The target is an IrrE N-terminal-like domain-containing protein from Nitrospirota, possibly just one domain of it. The binder is an antibody Fv.

Target sequence: MVRIPNKVILPFGYHIMIRQVTDSEMDRQDSNADGIWDNEAKTIYIRKRLPVTRRRYILAHELGHAWLDWQHRYLDDGKARS

Starting design: VH: QVQLQESGPGLVKPSETLSLTCTVSGFPVTSANQHWVRQAPGKGLEWLGVINKEGRTTYNTPFTSRLTISVDTSKNQFSLKLSSVTAADTAVYYCARIHIFSLDHWGQGTLVTVSS VL: EIVLTQSPDFQSVTPKEKVTITCRASQSVSFYLHWYQQKPDQSPKLLIKHATTLLSGIPSRFSGSGSGTDFTLTINSLEAEDAATYYCQQSPSRPDTFGQGTKLEIK

A model of the two together, with the target as the first chain:
Amino acid sequence: MVRIPNKVILPFGYHIMIRQVTDSEMDRQDSNADGIWDNEAKTIYIRKRLPVTRRRYILAHELGHAWLDWQHRYLDDGKARS
Amino acid sequence: QVQLQESGPGLVKPSETLSLTCTVSGFPVTSANQHWVRQAPGKGLEWLGVINKEGRTTYNTPFTSRLTISVDTSKNQFSLKLSSVTAADTAVYYCARIHIFSLDHWGQGTLVTVSS
Amino acid sequence: EIVLTQSPDFQSVTPKEKVTITCRASQSVSFYLHWYQQKPDQSPKLLIKHATTLLSGIPSRFSGSGSGTDFTLTINSLEAEDAATYYCQQSPSRPDTFGQGTKLEIK
């Protein structure tokens, strides 16, 4: 079983960093967030104290957001986004 | 569009309570922690405090006895009350939100003058 | 409380030159150090978050570096519009704190 990676690469060399962060670090952002996609830093943040199955779910969810931003950059200039 | 806008009286008498409201649009006031920051004329930025969506507050140490931050979810607003003001409380007051580890959106600021 | 000390407090600079502003934290803030620009009569504007991440819409002449306690904001080729006061801010420790500010003026 693959552990939570620290990087995922999408086509055209689009690097997504993955950081597992403490509760203290995450709580500075949003009181309920278990995961965050930061499009400017190309980084996904995940609470590290969660069970591995939950962290995998959150990673998949945040990768969905990253994928939409990748599509906007490389497939569409925003005309079909809604 | 994410916007924050401060409102309230621009003039407050010494010993009275300074009261300001920040009206938030483009996001629910409960979706992030809400901050107040002030800046005395010609001086630097001073963090006053924060309120989270559960209503828990943290205040900068000099203000713990005088400062109240509250939220009104039905109006999408949060507010500041600072009691027993003196001329040292004359400043531009900003509301701001935290998003992704930083204060990414600020209101325009409102000058409050405490006149003896 | 974490104290942030900026250097210099003031600098008069010539357009096209490289400008360097430093921020030193009294304790480690890891990479949670942010830079703001404030022009006269305006609210602060976030330039750089997490020490090095440039926000969308900010010119590429701005860059940030550092981690832990020592941080630097660099303007590689100063433009007249960059005349402003610059603040660093740390976010991992309550109370949130700002540096005292660095004012840049154009010669």
């Amino acid at each position: 079983m693959v552990r939570i990676p620290n990087k995922v690469i999408l086509p055209f060399g689009y690097h997504i960093m993955i950081r597992q962060v403490t509760d203290s670090e995450m709580d500075r952002q949003d009181s309920n967030a278990d995961g965050i996609w930061d499009n400017e830093a190309k980084t996904i943040y995940i609470r590290k104290r969660l069970p591995v199955t939950r962290r995998r779910y959150i990673l998949a969810h945040e990768l969905g957001h990253a994928w939409l931003d990748w599509q906007h950059r490389y497939l569409d200039d925003g005309k079909a986004r809604s | 569009q994410v916007q924050l806008q401060e409102s309230g009286p621009g003039l407050v008498k010494p010993s009275e309570t300074l009261s300001l409201t920040c009206t938030v649009s483009g996001f629910p006031v409960t979706s992030a922690n809400q901050h107040w920051v002030r800046q005395a004329p010609g001086k630097g930025l001073e963090w006053l405090g924060v309120i989270n969506k559960e209503g828990r507050t943290t205040y900068n140490t000099p203000f713990t006895s005088r400062l109240t931050i509250s939220v009104d979810t039905s109006k999408n607003q949060f507010s500041l009350k600072l009691s027993s003001v003196t001329a040292a409380d004359t400043a531009v007051y900003y509301c701001a939100r935290i998003h992704i580890f930083s204060l990414d959106h600020w209101g325009q600021g409102t000058l409050v003058t405490v006149s003896s | 409380e974490i104290v942030l000390t900026q250097s210099p407090d003031f600098q008069s600079v010539t357009p096209k030159e490289k400008v360097t502003i430093t921020c030193r934290a009294s304790q480690s803030v890891s990479f949670y150090l942010h830079w703001y620009q404030q022009k006269p009569d305006q609210s602060p504007k976030l330039l750089i978050k997490h020490a090095t991440t440039l926000l969308s819409g900010i010119p590429s002449r701005f860059s940030g570096s550092g981690s832990g306690t020592d941080f630097t904001l660099t303007i590689n080729s100063l433009e007249a519009e960059d005349a402003a006061t610059y603040y660093c801010q740390q976010s991992p420790s309550r109370p949130d704190t700002f540096g005292q500010g660095t004012k840049l003026e154009i010669k």

The site on the target spans helix residues E25, M26, R28 and Q29, strand residues R19, V21, I36, W37, D38 and Y45, and loop residues D30, S31, N32, E40 and A41. Numbering runs sequentially along each chain and follows no antibody scheme.

All structures and binding effects here come from computation, and only experiments could confirm them. Each mutant is compared with the parent sequence, meaning the best design so far. The starting design cannot be placed reliably on the target, so its contacts are unknown.

## Mutant 1: heavy S31K

Heavy S31, in CDR-H1, has no known partner. What does a long, positive lysine do here?

Predicted binding is about the same, and the mutation is not kept. The lysine makes no consistent contact with the target, which may be why its charge matters little.

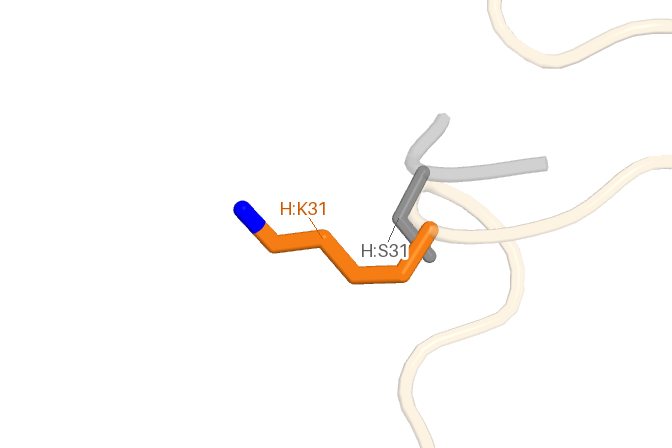
Heavy S31K, with the old side chain gray and the new one orange; target residues, blue in the close-ups, are too distant to appear here. Each close-up shows one of several predicted models, with close polar atoms joined by dashes; the discussion ignores those that don't recur across predictions.

## Mutant 2: light D96Y

What follows when light D96, a CDR-L3 acid with undefined contacts, becomes an aromatic tyrosine?

The mutation is predicted to be tolerated, without a gain, so the parent sequence stays. The binder's placement remains uncertain.

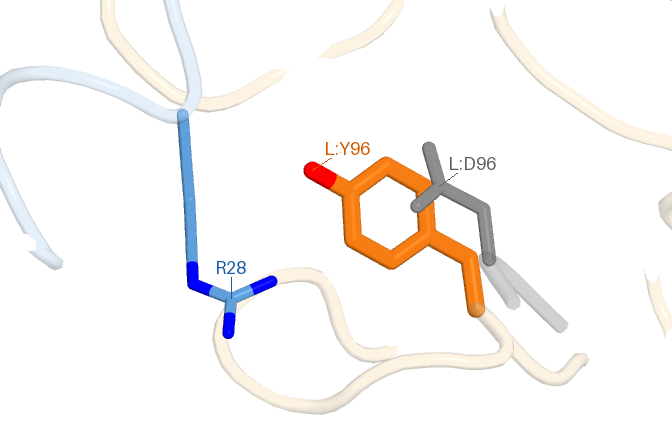
Light D96Y with target R28.

## Mutant 3: light S93A

Light S93, also in CDR-L3, has no assigned contact. Does removing its hydroxyl matter?

The mutant scores level with the parent sequence and is set aside. Alanine only grazes target R28, and the hydroxyl seems dispensable.

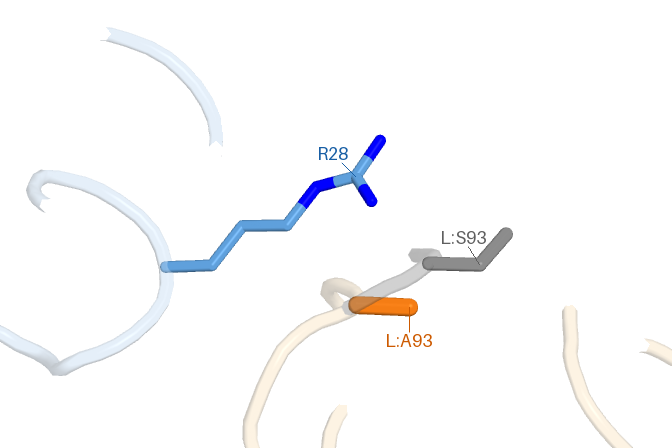
Light S93A beside target R28.

## Mutant 4: light K49Y

Light K49 is a framework residue whose partners are unresolved in the parent sequence. How does tyrosine fare in its place?

Predicted binding is weaker, so lysine stays. The positive charge may be useful at a site with several acids, though the mutant gives no reliable structure to check this against.

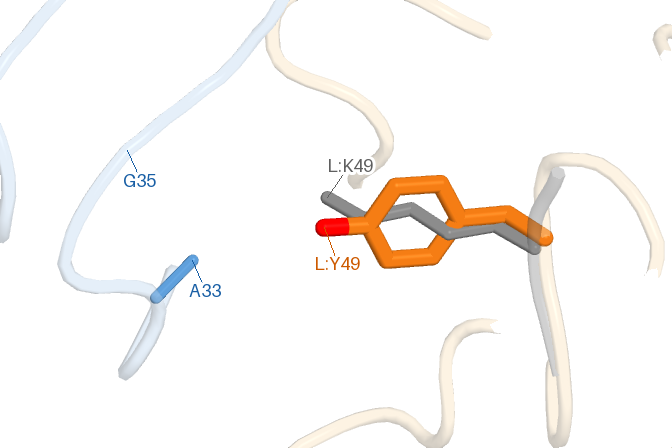
Light K49Y with target A33 and G35, the old binder overlaid on the new pose.

## Mutant 5: heavy H99T

Heavy H99 lies in CDR-H3, its contacts unknown. What if its ring gives way to a small threonine?

Predicted binding hardly moves, and histidine is retained. Threonine rests against target D30, apparently to no net benefit.

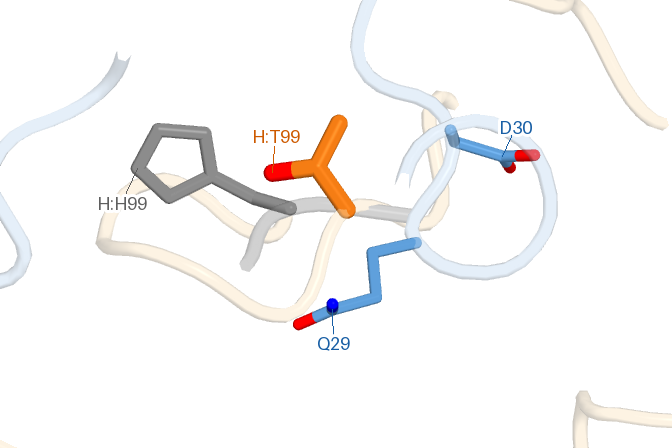
Heavy H99T with target Q29 and D30.

## Mutant 6: heavy S31A

Heavy S31 still has no defined partner. What comes of trimming it to alanine?

This is predicted to be tolerated, but it is not carried forward. Alanine just brushes target D30. Since lysine is also neutral in effect, the position probably contributes little.

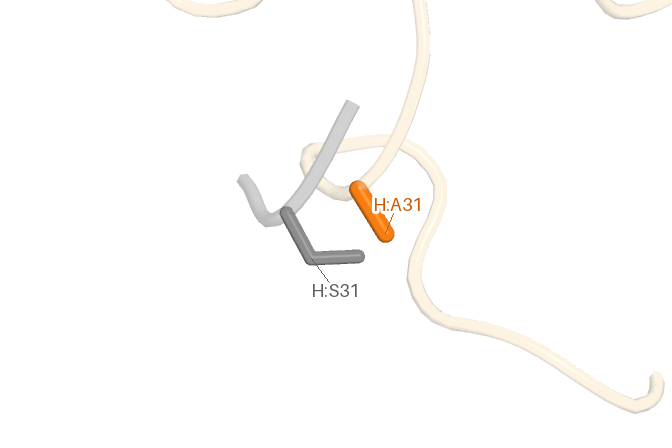
Heavy S31A, with no target residue near enough to draw.

## Mutant 7: light Y32K

Light Y32 is a CDR-L1 aromatic with no established contacts. How does lysine compare?

The mutant scores below the parent sequence and is dropped. It has no dependable pose, so the loss of a useful ring or hydroxyl is only a possible explanation.

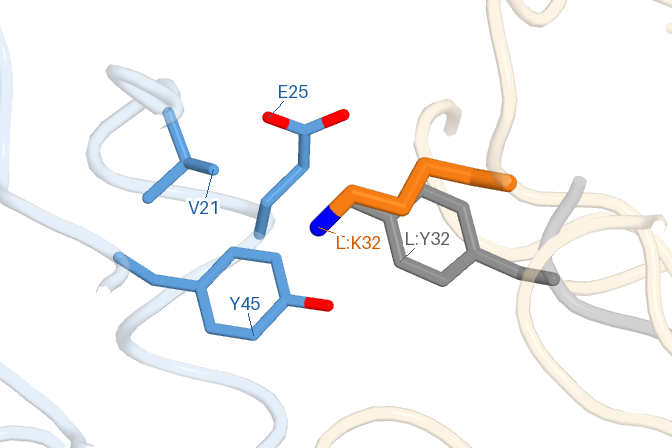
Light Y32K with target V21, E25 and Y45.

## Mutant 8: heavy I100S

What happens when heavy I100, a hydrophobic CDR-H3 residue with unresolved contacts, shrinks to a polar serine?

The mutation is predicted to be damaging, and isoleucine stays. No trustworthy pose emerges, but serine plausibly offers too little nonpolar surface.

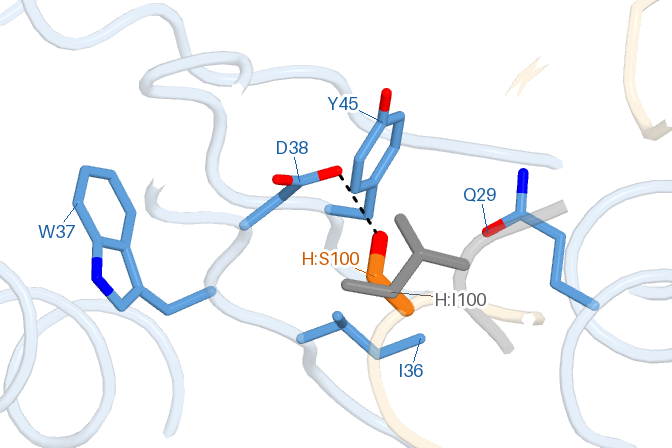
Heavy I100S with target Q29, I36, W37, D38 and Y45.

## Mutant 9: heavy S102F

Heavy S102, in the same loop, has no known contact either. What does a bulky phenylalanine do?

Predicted binding is weaker, and the parent sequence stands. The ring might crowd the loop, although there are no reliable contacts to explain the result.

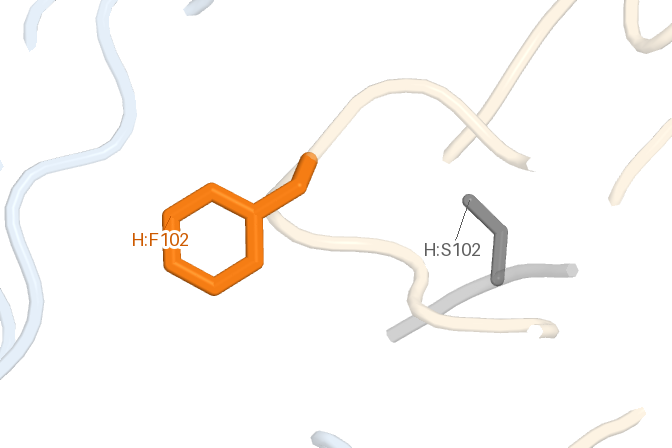
Heavy S102F, the old binder overlaid on the new pose, with no target residue in drawing range.

## Mutant 10: light F31W

Light F31, in CDR-L1, has undetermined partners. Does enlarging its ring to tryptophan change anything?

The two sequences score about alike, so phenylalanine remains. Tryptophan lies against target R19, and either aromatic seems to serve.

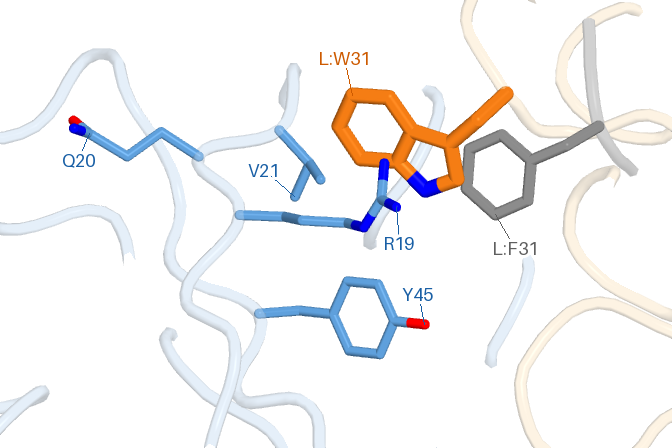
Light F31W with target R19, Q20, V21 and Y45.

## Mutant 11: heavy I100Q

The contacts of heavy I100 remain undefined. How does glutamine, polar but longer than serine, perform there?

It scores below the parent sequence and is discarded, with its pose unsettled. Two polar replacements of different lengths both lose ground, suggesting that hydrophobic character matters here.

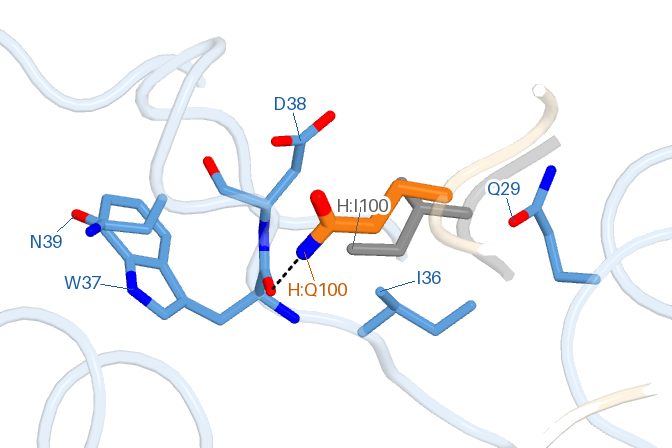
Heavy I100Q with target Q29, I36, W37, D38 and N39.

## Mutant 12: light S93L

Light S93, still without an assigned partner, accepts alanine. What about leucine?

Leucine is predicted to be damaging, so serine stays. The mutant cannot be placed with confidence, but the contrast with alanine suggests a limit on size.

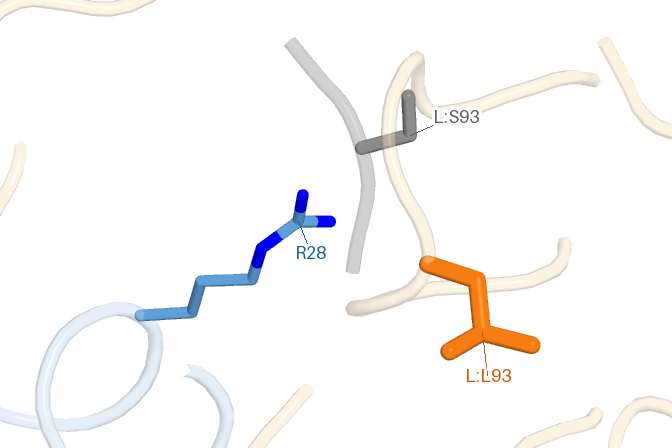
Light S93L beside target R28.

## Mutant 13: heavy F101W

Heavy F101 sits in CDR-H3 with its contacts unresolved. What is the effect of tryptophan, which has a larger ring system and an NH group?

Predicted binding is far stronger, and this mutant becomes the parent sequence. Heavy W101 nestles against target E25, Q29 and Y45. It forms a hydrogen bond to the backbone of target E25, while its own backbone bonds to target Q29. Phenylalanine's ring has no such donor, so broader packing together with a directional bond probably anchors the loop.

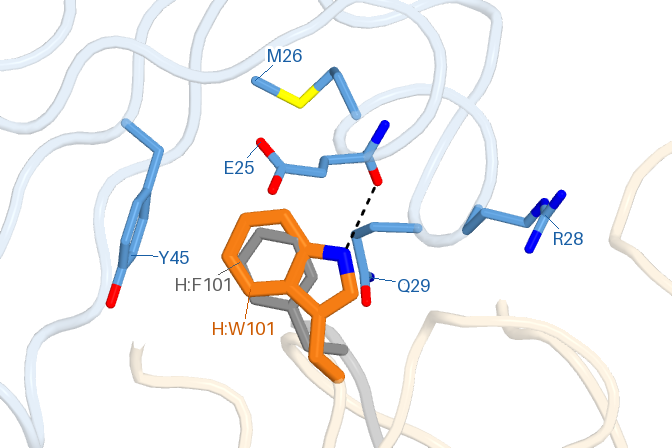
Heavy F101W with target E25, M26, R28, Q29 and Y45.

## Mutant 14: light P92K

Light P92, in CDR-L3, leans on target R28 and hydrogen-bonds to it through the backbone. How does lysine fare next to this arginine?

The mutation is predicted to be advantageous and joins heavy F101W in the parent sequence. Lysine keeps the backbone bond and adds a salt bridge to target E25. Target R28 also gains packing from heavy W101 and a backbone hydrogen bond from light S91. The new charge pair likely helps, and removing the rigid proline may let the loop settle.

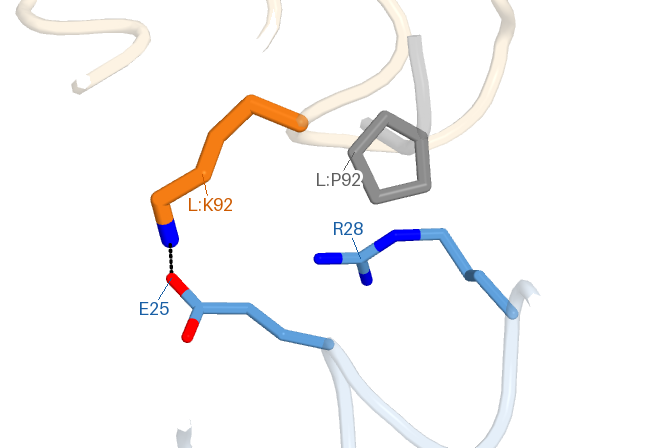
Light P92K with target E25 and R28.

## Mutant 15: light F31Q

Light F31 now lies against target R19 and Y45. What happens with a polar glutamine in its place?

Predicted binding is far weaker, and phenylalanine is kept. Glutamine holds no lasting contact with the target. Elsewhere, heavy I100 loses its packing against target I36, and light K92 loses its salt bridge to target E25. Given that tryptophan is tolerated in the starting design, an aromatic ring here probably helps to seat the wider interface.

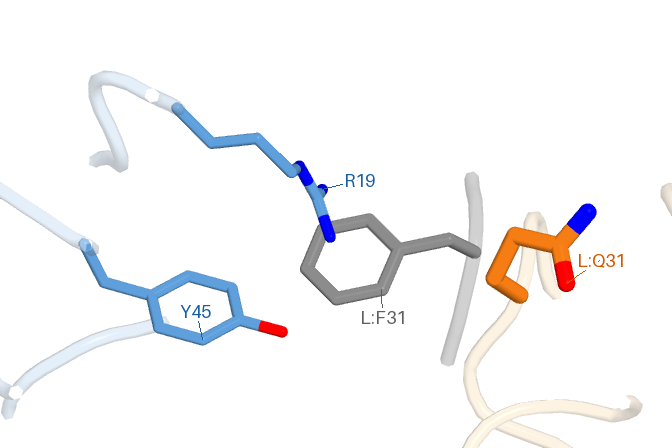
Light F31Q with target R19 and Y45.

## Mutant 16: heavy I98L

Heavy I98, in CDR-H3, makes only glancing contact with target R28 and Q29. Does its isomer leucine behave differently?

The mutant scores above the parent sequence and replaces it. Leucine skims the same two residues, and the only new contact puts heavy E54 near target D30, a pairing of like charges. These contacts do not explain the gain.

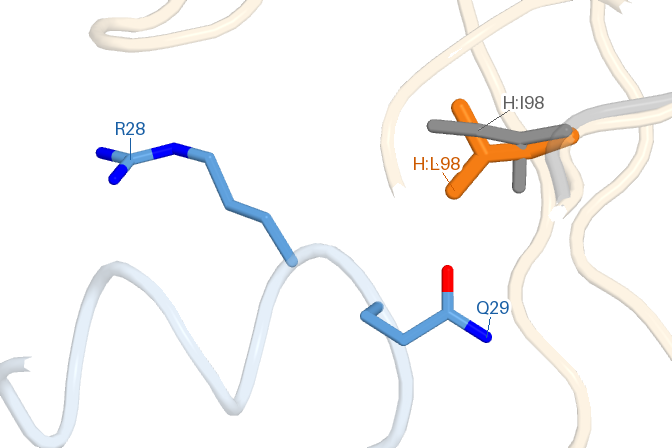
Heavy I98L with target R28 and Q29.

## What the target asks of a binder

The best design combines heavy F101W, light P92K and heavy I98L. It scores far above the start, and its interface is predicted with confidence.

Final design: VH: QVQLQESGPGLVKPSETLSLTCTVSGFPVTSANQHWVRQAPGKGLEWLGVINKEGRTTYNTPFTSRLTISVDTSKNQFSLKLSSVTAADTAVYYCARLHIWSLDHWGQGTLVTVSS VL: EIVLTQSPDFQSVTPKEKVTITCRASQSVSFYLHWYQQKPDQSPKLLIKHATTLLSGIPSRFSGSGSGTDFTLTINSLEAEDAATYYCQQSKSRPDTFGQGTKLEIK

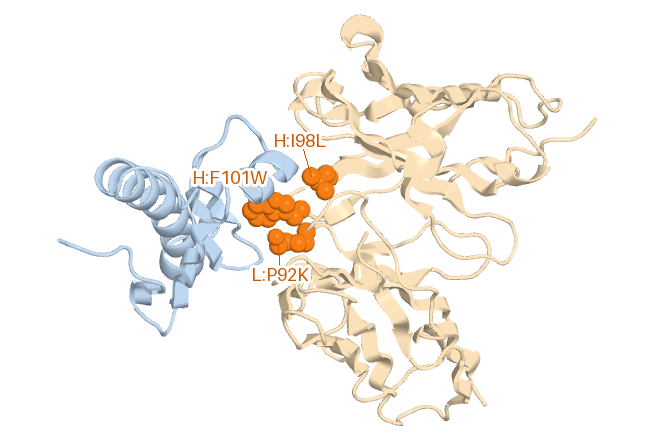
The final complex, with the target pale blue, the binder pale orange and the side chains that differ from the start as orange spheres.

The predictions favor an aromatic and hydrophobic core. Tryptophan at heavy 101 covers target E25, M26, R28, Q29 and Y45 and bonds to the helix backbone. Beside it, isoleucine at heavy 100 meets target I36 and D38. An aromatic ring at light 31 lies on target R19, V21 and Y45, while tyrosine at light 32 both packs against target E25 and hydrogen-bonds to it.

Around this core, the predictions favor lysines facing the target's acids: light K92 pairs with target E25, and light K49 with target D38 and E40. Other modelled contacts are untested by mutation, including a salt bridge from heavy K53 to target D30 and hydrogen bonds from heavy N33 to the backbone of target R28 and Q29, from heavy E54 to target S31 and N32, and from light H50 to target Y45.

Heavy 31, heavy 99 and light 96 accept the replacements tried, though only in the uncertainly placed starting design. The changes predicted to be damaging are polar residues at heavy 100, loss of the ring at light 31 or 32, tyrosine in place of light K49, and added bulk at heavy 102 or light 93.